Side-chain substitutions in a minibinder against a C2H2-type domain-containing protein

The surface covered by the binder is a stretch of β-strands and the loops around them, on a C2H2-type domain-containing protein from the Terrabacteria group. The strands present a mixture of nonpolar and polar side chains, and several charged residues lie around the margin, which includes the C-terminal end of the chain shown.

Target sequence: MCEHCRNIQTWRKFDALKDYLACIAYIQQLAEQGEFELMAEESTCSLEKVKTEDGWADEITAHTVRCKHCGQIFTCVINTWRGSGHFKKGKG

The binder is a helical protein of 86 residues, with this starting sequence: NNHKVSPEEEDELREFLESIIILMPYKALRELARVSSPKEYERVMLRHMRRMGGAGRWLLNRFSKLSRREKDRFLELAYEYAKRNQ

Predicted complex (target, then binder):
Amino acid sequence: MCEHCRNIQTWRKFDALKDYLACIAYIQQLAEQGEFELMAEESTCSLEKVKTEDGWADEITAHTVRCKHCGQIFTCVINTWRGSGHFKKGKG
Amino acid sequence: NNHKVSPEEEDELREFLESIIILMPYKALRELARVSSPKEYERVMLRHMRRMGGAGRWLLNRFSKLSRREKDRFLELAYEYAKRNQ
Repeated sequence: MCEHCRNIQTWRKFDALKDYLACIAYIQQLAEQGEFELMAEESTCSLEKVKTEDGWADEITAHTVRCKHCGQIFTCVINTWRGSGHFKKGKG
Repeated sequence: NNHKVSPEEEDELREFLESIIILMPYKALRELARVSSPKEYERVMLRHMRRMGGAGRWLLNRFSKLSRREKDRFLELAYEYAKRNQ
């Protein structure tokens, strides 16, 4: 696992609404910084569709993020109906 | 000697099971808890995934990319989990 992947913040379990918001913002940051990419073909939707200015999209979502340097996959799964999900290393 | 996967692959399969538990509706999880074999688990799981929209398609795509060996091992793990949670 490369140096960039070693320092990735993960969420083993989302415990509160704040965790979802922090994780989504963090993944957006990773993509904007250019070292990680959101794999659109392996994600249920774009990140802006998960959260909106009007609040949560009431959806069950999954997102695949890939390190551009070593190819390591990270997976975000979110179920806002149950208040569950995670962001972890691996293909989910 | 027929369902061998590496430790890393086994960890990935357990993560996929967690994704299923997170994403699947409670009705589906209750039905999966009552299956009597790994083969029945597969049939029930796929039926529900086909009916779930985008999250189901994501799960189906993920499962379809597993090799036959990985699918067989995954179904063993999933069935064992289901038996423990009856």

All structures and binding outcomes described here are computed rather than measured. Each step makes one substitution in the current lead, meaning the best design so far, and is judged against it.

Step 1. I22K replaces an isoleucine in binder helix 1 that lies against target V77, S84, G85 and H86 and forms backbone hydrogen bonds with N79 and R82. Predicted affinity falls sharply relative to the starting design, which remains the lead. The variant cannot be placed on the target with confidence. A likely reason is that lysine brings a charge into a sheltered site, where it must shed water without gaining an acidic partner.

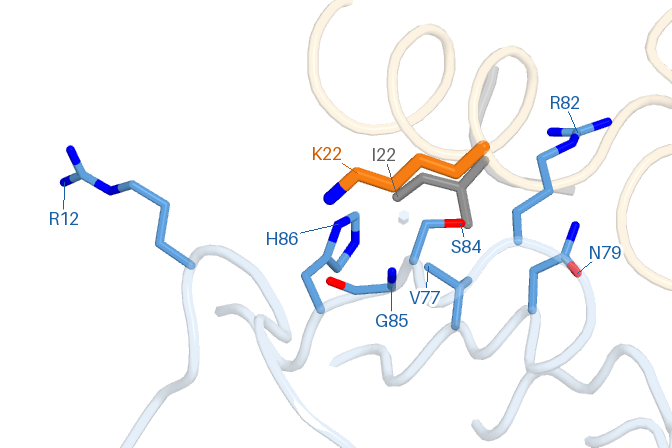
Binder I22K, laid onto the earlier design's pose, with the old side chain in gray, the new one in orange and target residues, including V77, N79, R82 and H86, in blue. Only one of the repeated predictions is pictured each time, with dashes for its possible hydrogen bonds; some don't hold up in repeat predictions, and the text doesn't count them.

Step 2. S19Q lengthens a helix 1 serine that only grazes target V77, H86 and G92. The predicted outcome is a large loss of affinity, and serine stays. No reliable binding arrangement emerges. The light contacts of serine may reflect its small size rather than spare room, so glutamine could be crowding the helix away from the target.

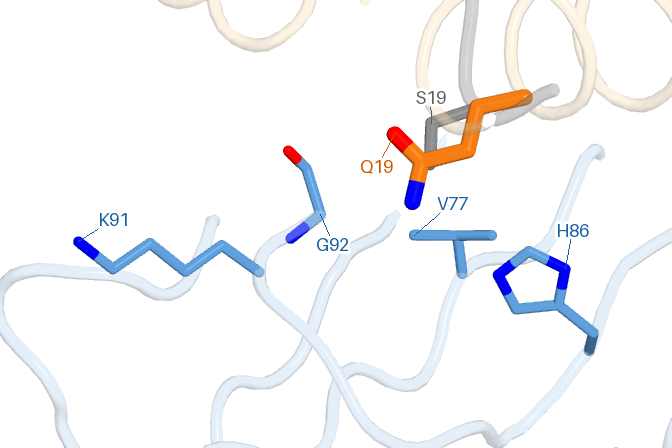
Binder S19Q with target V77, H86, K91 and G92.

Step 3. L23N exchanges a helix 1 leucine that rests on target I60 and V77. In this model, the substitution appears to leave the binder far worse at binding, and it is set aside. The complex no longer has a well-defined geometry. Asparagine resembles leucine in shape, but its amide seeks hydrogen bonds, and it is probably a poor partner for two hydrocarbon side chains.

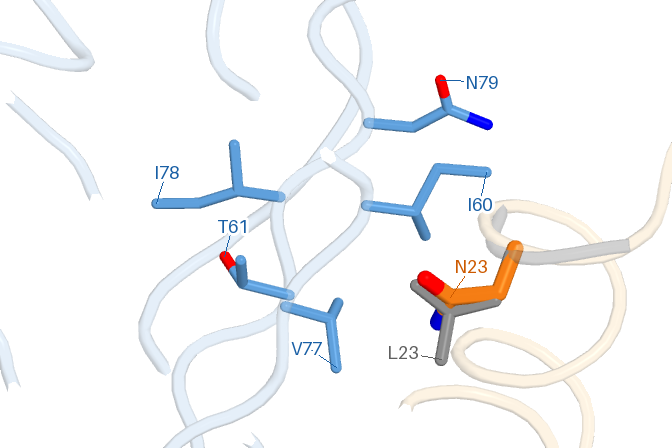
Binder L23N, laid onto the earlier design's pose, with target I60, V77 and N79.

Step 4. L23M puts methionine in place of the same leucine over target I60 and V77. Computed affinity increases greatly, and this variant becomes the current lead. Methionine touches the same two residues. Elsewhere, binder W58 gains contact with target S43 and loses it with V77, while binder I22 loses contact with target H86. These shifts do not explain so large a gain, but a flexible, unbranched side chain may fit the nonpolar patch more closely.

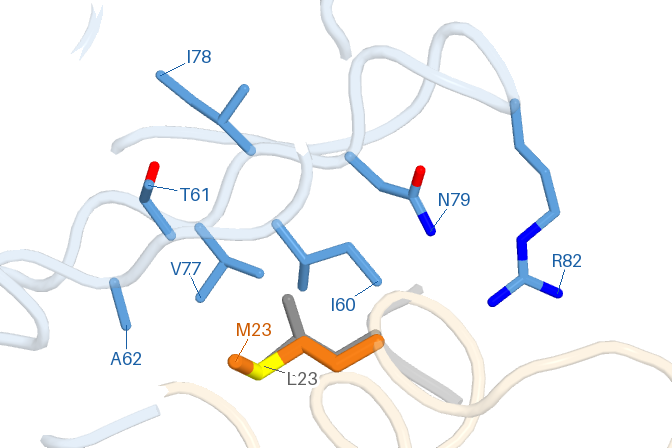
Binder L23M with target I60, A62 and V77.

Step 5. G54K adds a side chain in binder helix 4, where glycine only brushes target T44. The prediction is essentially no change in affinity, so the current lead keeps glycine. The lysine lies against T44 and forms a salt bridge with target D58. What this ion pair gains may be spent on desolvating the charges and restraining a flexible side chain.

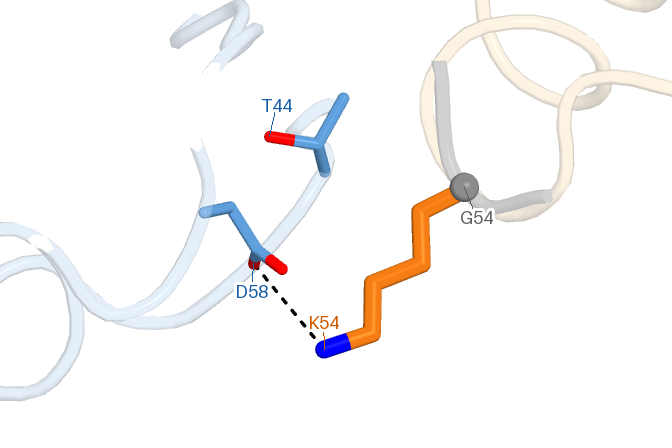
Binder G54K with target T44 and D58.

Step 6. E15L removes a helix 1 glutamate that forms a salt bridge with target K88. The modelled binder appears better at binding, and E15L joins L23M in the current lead. Leucine contacts target H86, K88, G90 and G92. Binder E12 also settles against target G90 and K91, and binder I22 regains target H86. Nonpolar contact with the histidine ring, the lysine's hydrocarbon stem and the glycines seems to be worth more here than the ion pair.

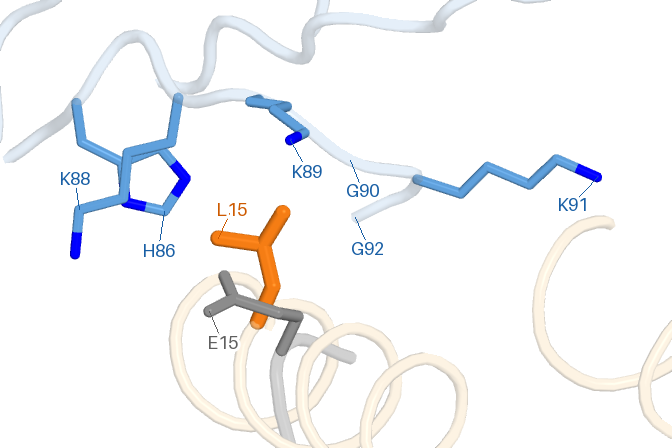
Binder E15L with target H86, K88, G90 and G92.

Step 7. E18L makes the same exchange one helical turn along, where glutamate touches and hydrogen-bonds to target H86 and forms a salt bridge with K88. With the current lead as reference, predicted affinity decreases, and E18 is retained. Leucine still touches H86 but can make neither polar interaction. Unlike leucine at binder position 15, it finds no new partners in return, which probably accounts for the difference.

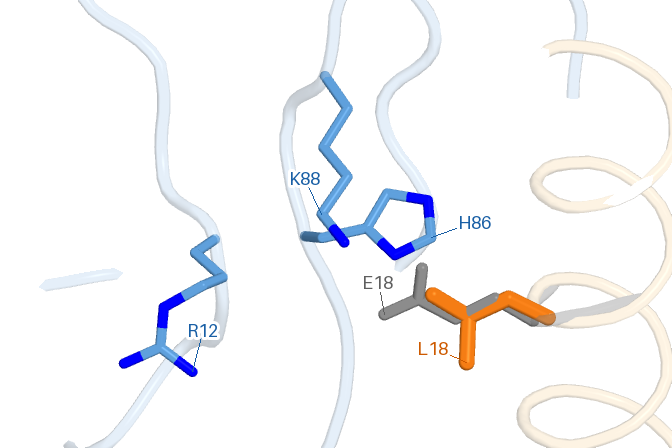
Binder E18L with target R12, H86 and K88.

Step 8. F16Y adds a hydroxyl to a helix 1 ring that sits against target G92. The expected result is about the same affinity, and the substitution is not carried forward. Tyrosine keeps the G92 contact, and its hydroxyl apparently neither finds a partner nor gets in the way.

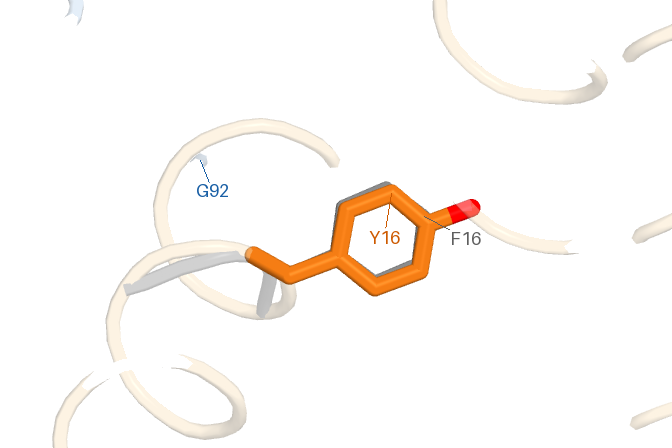
Binder F16Y with target G92.

Step 9. M24W enlarges a residue in the loop after binder helix 1, whose link to the target is a backbone hydrogen bond with R82. The model suggests that this leaves the binder worse at binding, so methionine stays. The bond to R82 persists, and binder I22 gains a backbone hydrogen bond with target S84. The contacts do not account for the loss; the bulky ring may sit poorly within the binder itself.

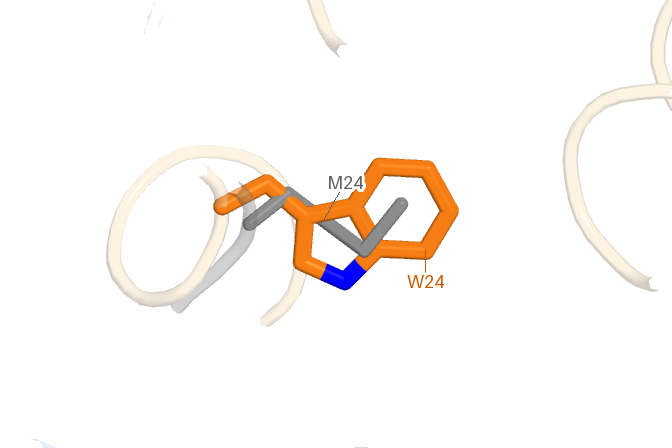
Binder M24W, with no target residue close enough to be drawn.

Step 10. W58N replaces a helix 4 tryptophan that, in the current lead, contacts target S43, T44, A62, T75, V77 and G92 and hydrogen-bonds to the backbone of E42. Computed affinity drops steeply, and the lead is unchanged. The model gives no dependable placement for the variant. Asparagine is presumably too small and polar to cover a surface that the indole ring spans from loop to strands.

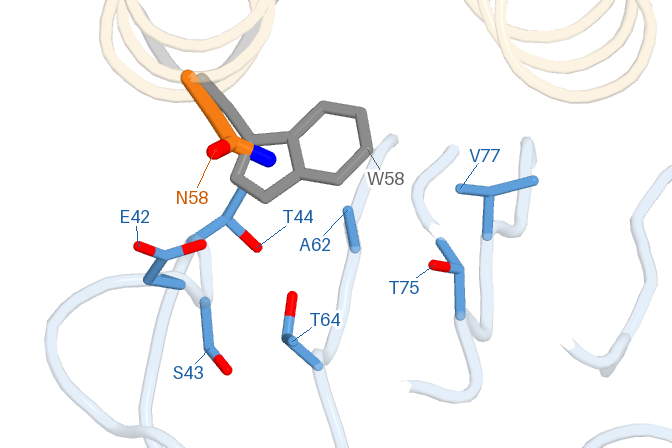
Binder W58N, laid onto the earlier design's pose, with target E42, S43, T44, A62, T75 and V77.

Step 11. A55M extends a helix 4 alanine that touches target I60. The predicted outcome is a loss of affinity, and alanine is kept. Methionine also touches I60, and binder M23 gains a contact with target A62. No lost contact explains the result, though a second long side chain near I60 may disturb the fit of M23.

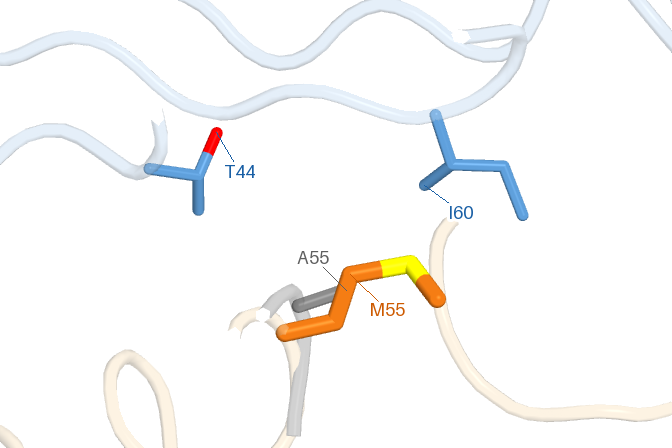
Binder A55M with target T44 and I60.

Step 12. L15R changes the binder leucine that lies across target H86, K88, G90 and G92. In the model, the binder appears much worse at binding, and L15 remains. Arginine gives up that packing and brings its positive charge close to target K88. Repulsion and the loss of nonpolar contact probably act together.

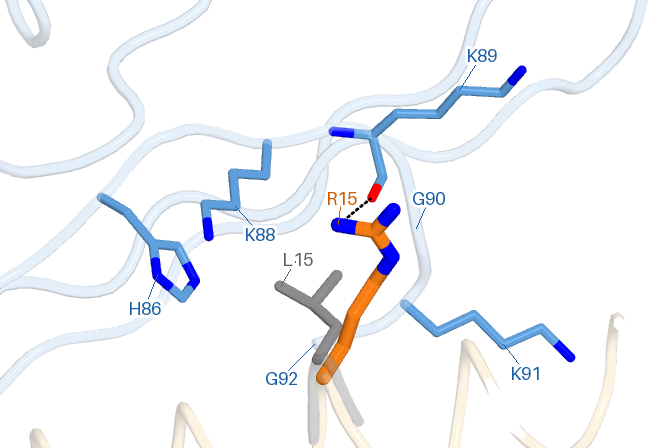
Binder L15R with target H86, K88, G90 and G92.

Step 13. M23Q substitutes glutamine for the binder methionine on target I60 and V77. Predicted affinity decreases greatly against the current lead, which keeps M23. No convincing bound structure is obtained. Glutamine has roughly the length and flexibility of methionine, so its polarity is the likely cause. Both amides tried here fare far worse than the nonpolar residues they replace.

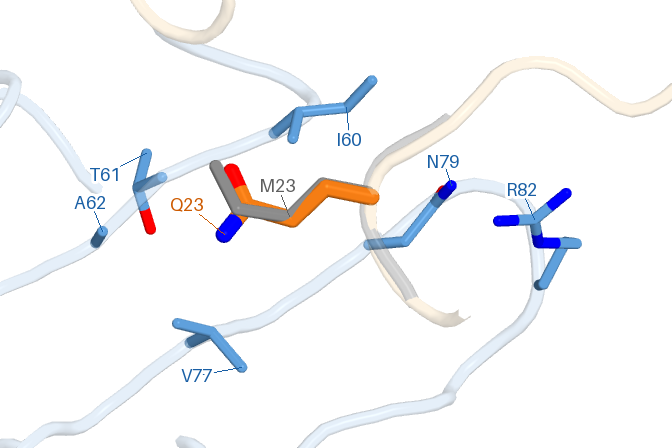
Binder M23Q, laid onto the earlier design's pose, with target I60, A62 and V77.

Step 14. W58L puts leucine in place of the binder tryptophan that links the target's E42 to T44 loop with A62, T75, V77 and G92. The computed result is a loss of affinity, milder than with asparagine, and tryptophan stays. Leucine touches target E42, S43 and T44, but loses the hydrogen bond and reaches neither the strands nor G92. Nonpolar character seems to preserve part of the interaction, while the rest may need the indole's breadth and NH group.

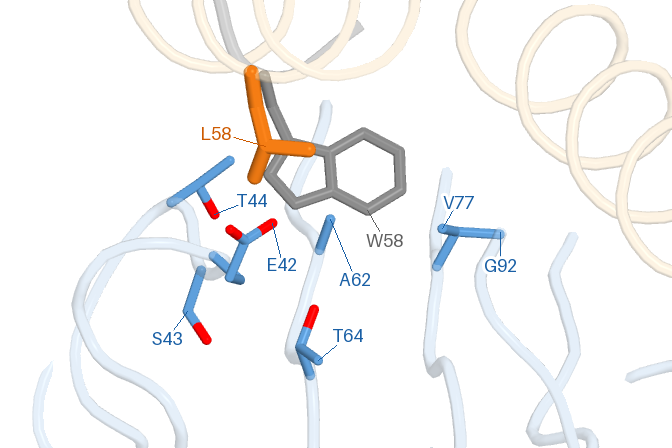
Binder W58L with target E42, S43, T44, A62, V77 and G92.

Step 15. Y26R replaces a helix 2 tyrosine that leans on target R82. The modelled binder appears no better or worse at binding, and the lead keeps tyrosine. The new arginine still lies against R82 despite their like charges. Arginine side chains can stack, and surrounding water may screen the repulsion here.

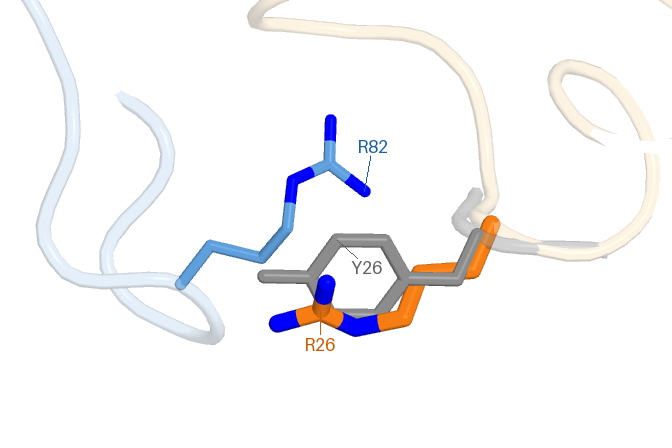
Binder Y26R with target R82.

Step 16. L15V shortens the binder leucine that contacts target H86, K88, G90 and G92. Affinity is predicted to decrease, so leucine is retained. Valine keeps K88 and G92 but misses H86 and G90, and binder E12 no longer packs against target K91. The site appears to reward reach as well as nonpolar character, and β-branched valine is also less suited to a helix.

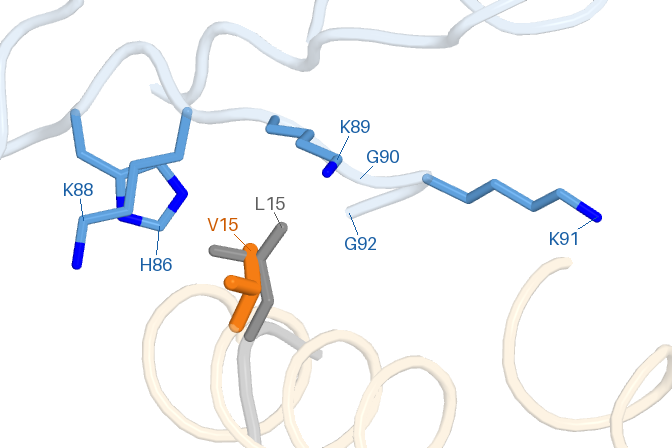
Binder L15V with target H86, K88, G90 and G92.

Step 17. E12R reverses the charge of a helix 1 glutamate that touches target G90 and K91 and hydrogen-bonds to the K91 backbone. The predicted outcome is no appreciable change in affinity, and glutamate stays. Arginine only skims K91 and G92, and binder W58 loses its contact with target G92. These contacts at the end of the target chain apparently contribute little.

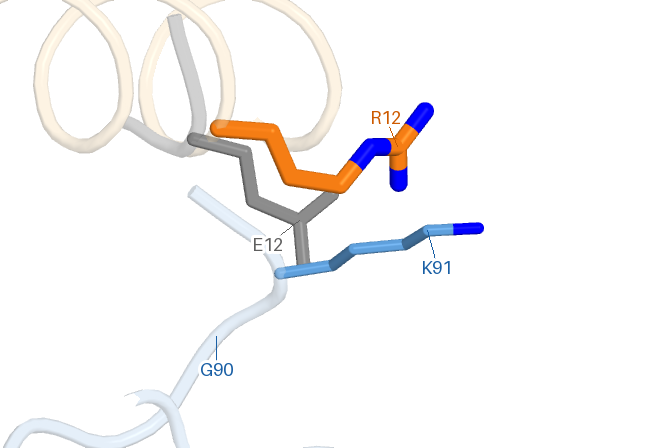
Binder E12R with target G90 and K91.

Step 18. F16H puts a smaller, more polar ring where the binder's phenylalanine meets target G92. In this model, the binder appears to bind about as well as before, and the lead is unchanged. Histidine keeps the contact and adds a hydrogen bond to the G92 backbone. That bond may simply replace one to water, for little net benefit.

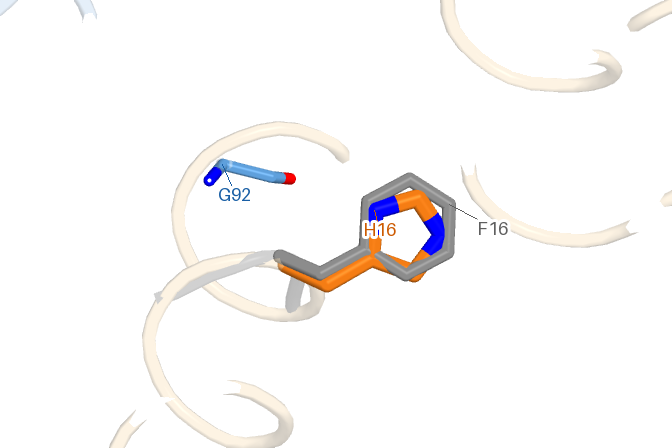
Binder F16H with target G92.

Step 19. F16K trades the same ring beside target G92 for a flexible, charged chain. Predicted affinity is maintained, and the current lead keeps phenylalanine. Lysine touches G92 and hydrogen-bonds to the backbones of target K91 and G92, while binder R62 loses its packing against K91. The similar results for phenylalanine, tyrosine, histidine and lysine suggest that this position makes few chemical demands.

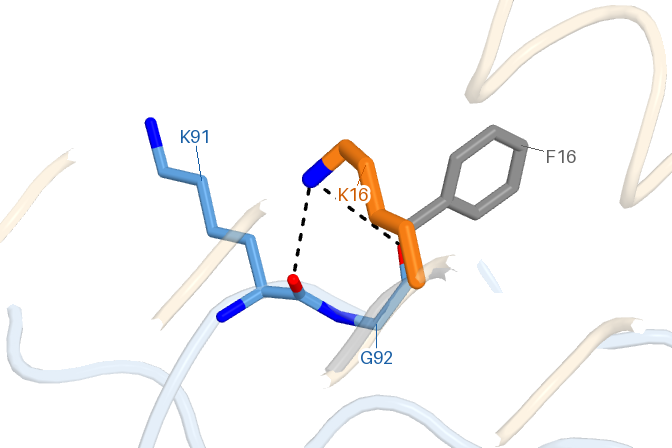
Binder F16K with target K91 and G92.

The best design in the series carries E15L/L23M and is predicted to bind far better than the starting design, with a confidently modelled interface.

Final sequence: NNHKVSPEEEDELRLFLESIIIMMPYKALRELARVSSPKEYERVMLRHMRRMGGAGRWLLNRFSKLSRREKDRFLELAYEYAKRNQ

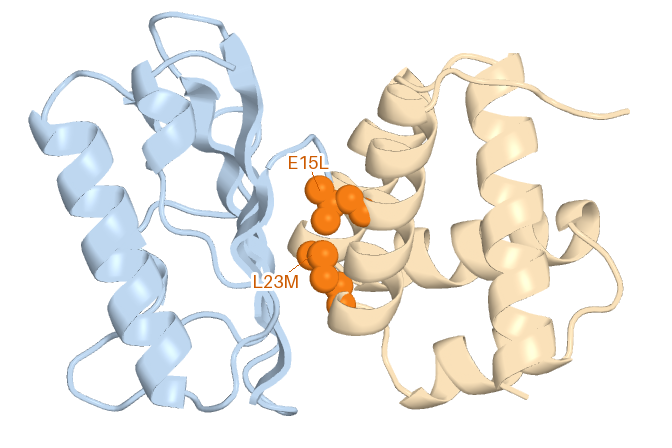
The whole final complex, with the target in pale blue, the binder in pale orange and the substituted binder side chains, L15 and M23, as orange spheres.

The predictions favor a binder that covers this target's strands with well-fitted nonpolar side chains, chiefly at binder positions 15, 22, 23 and 58. Position 23 does best with methionine over target I60 and V77, and position 22 favors isoleucine over lysine beside target V77 and G85. Position 58 prefers tryptophan, which spans the strands and the neighboring loop and hydrogen-bonds to the backbone of target E42. Position 15 prefers leucine, long enough to reach from target H86 to G90. Next to these, binder position 18 favors a glutamate paired with target H86 and K88, and the small binder residues S19 and A55 fare better than the longer ones tried.

The changes to avoid, according to the same predictions, are positive charge at binder positions 15 and 22, polar amides at 23 and 58, smaller side chains at 15 and 58, loss of the carboxylate at 18, and added bulk at 19, 24 and 55. Binder positions 12, 16, 26 and 54 tolerate the substitutions tried, but the extra hydrogen bonds at 16 and the salt bridge at 54 bring no predicted gain in affinity.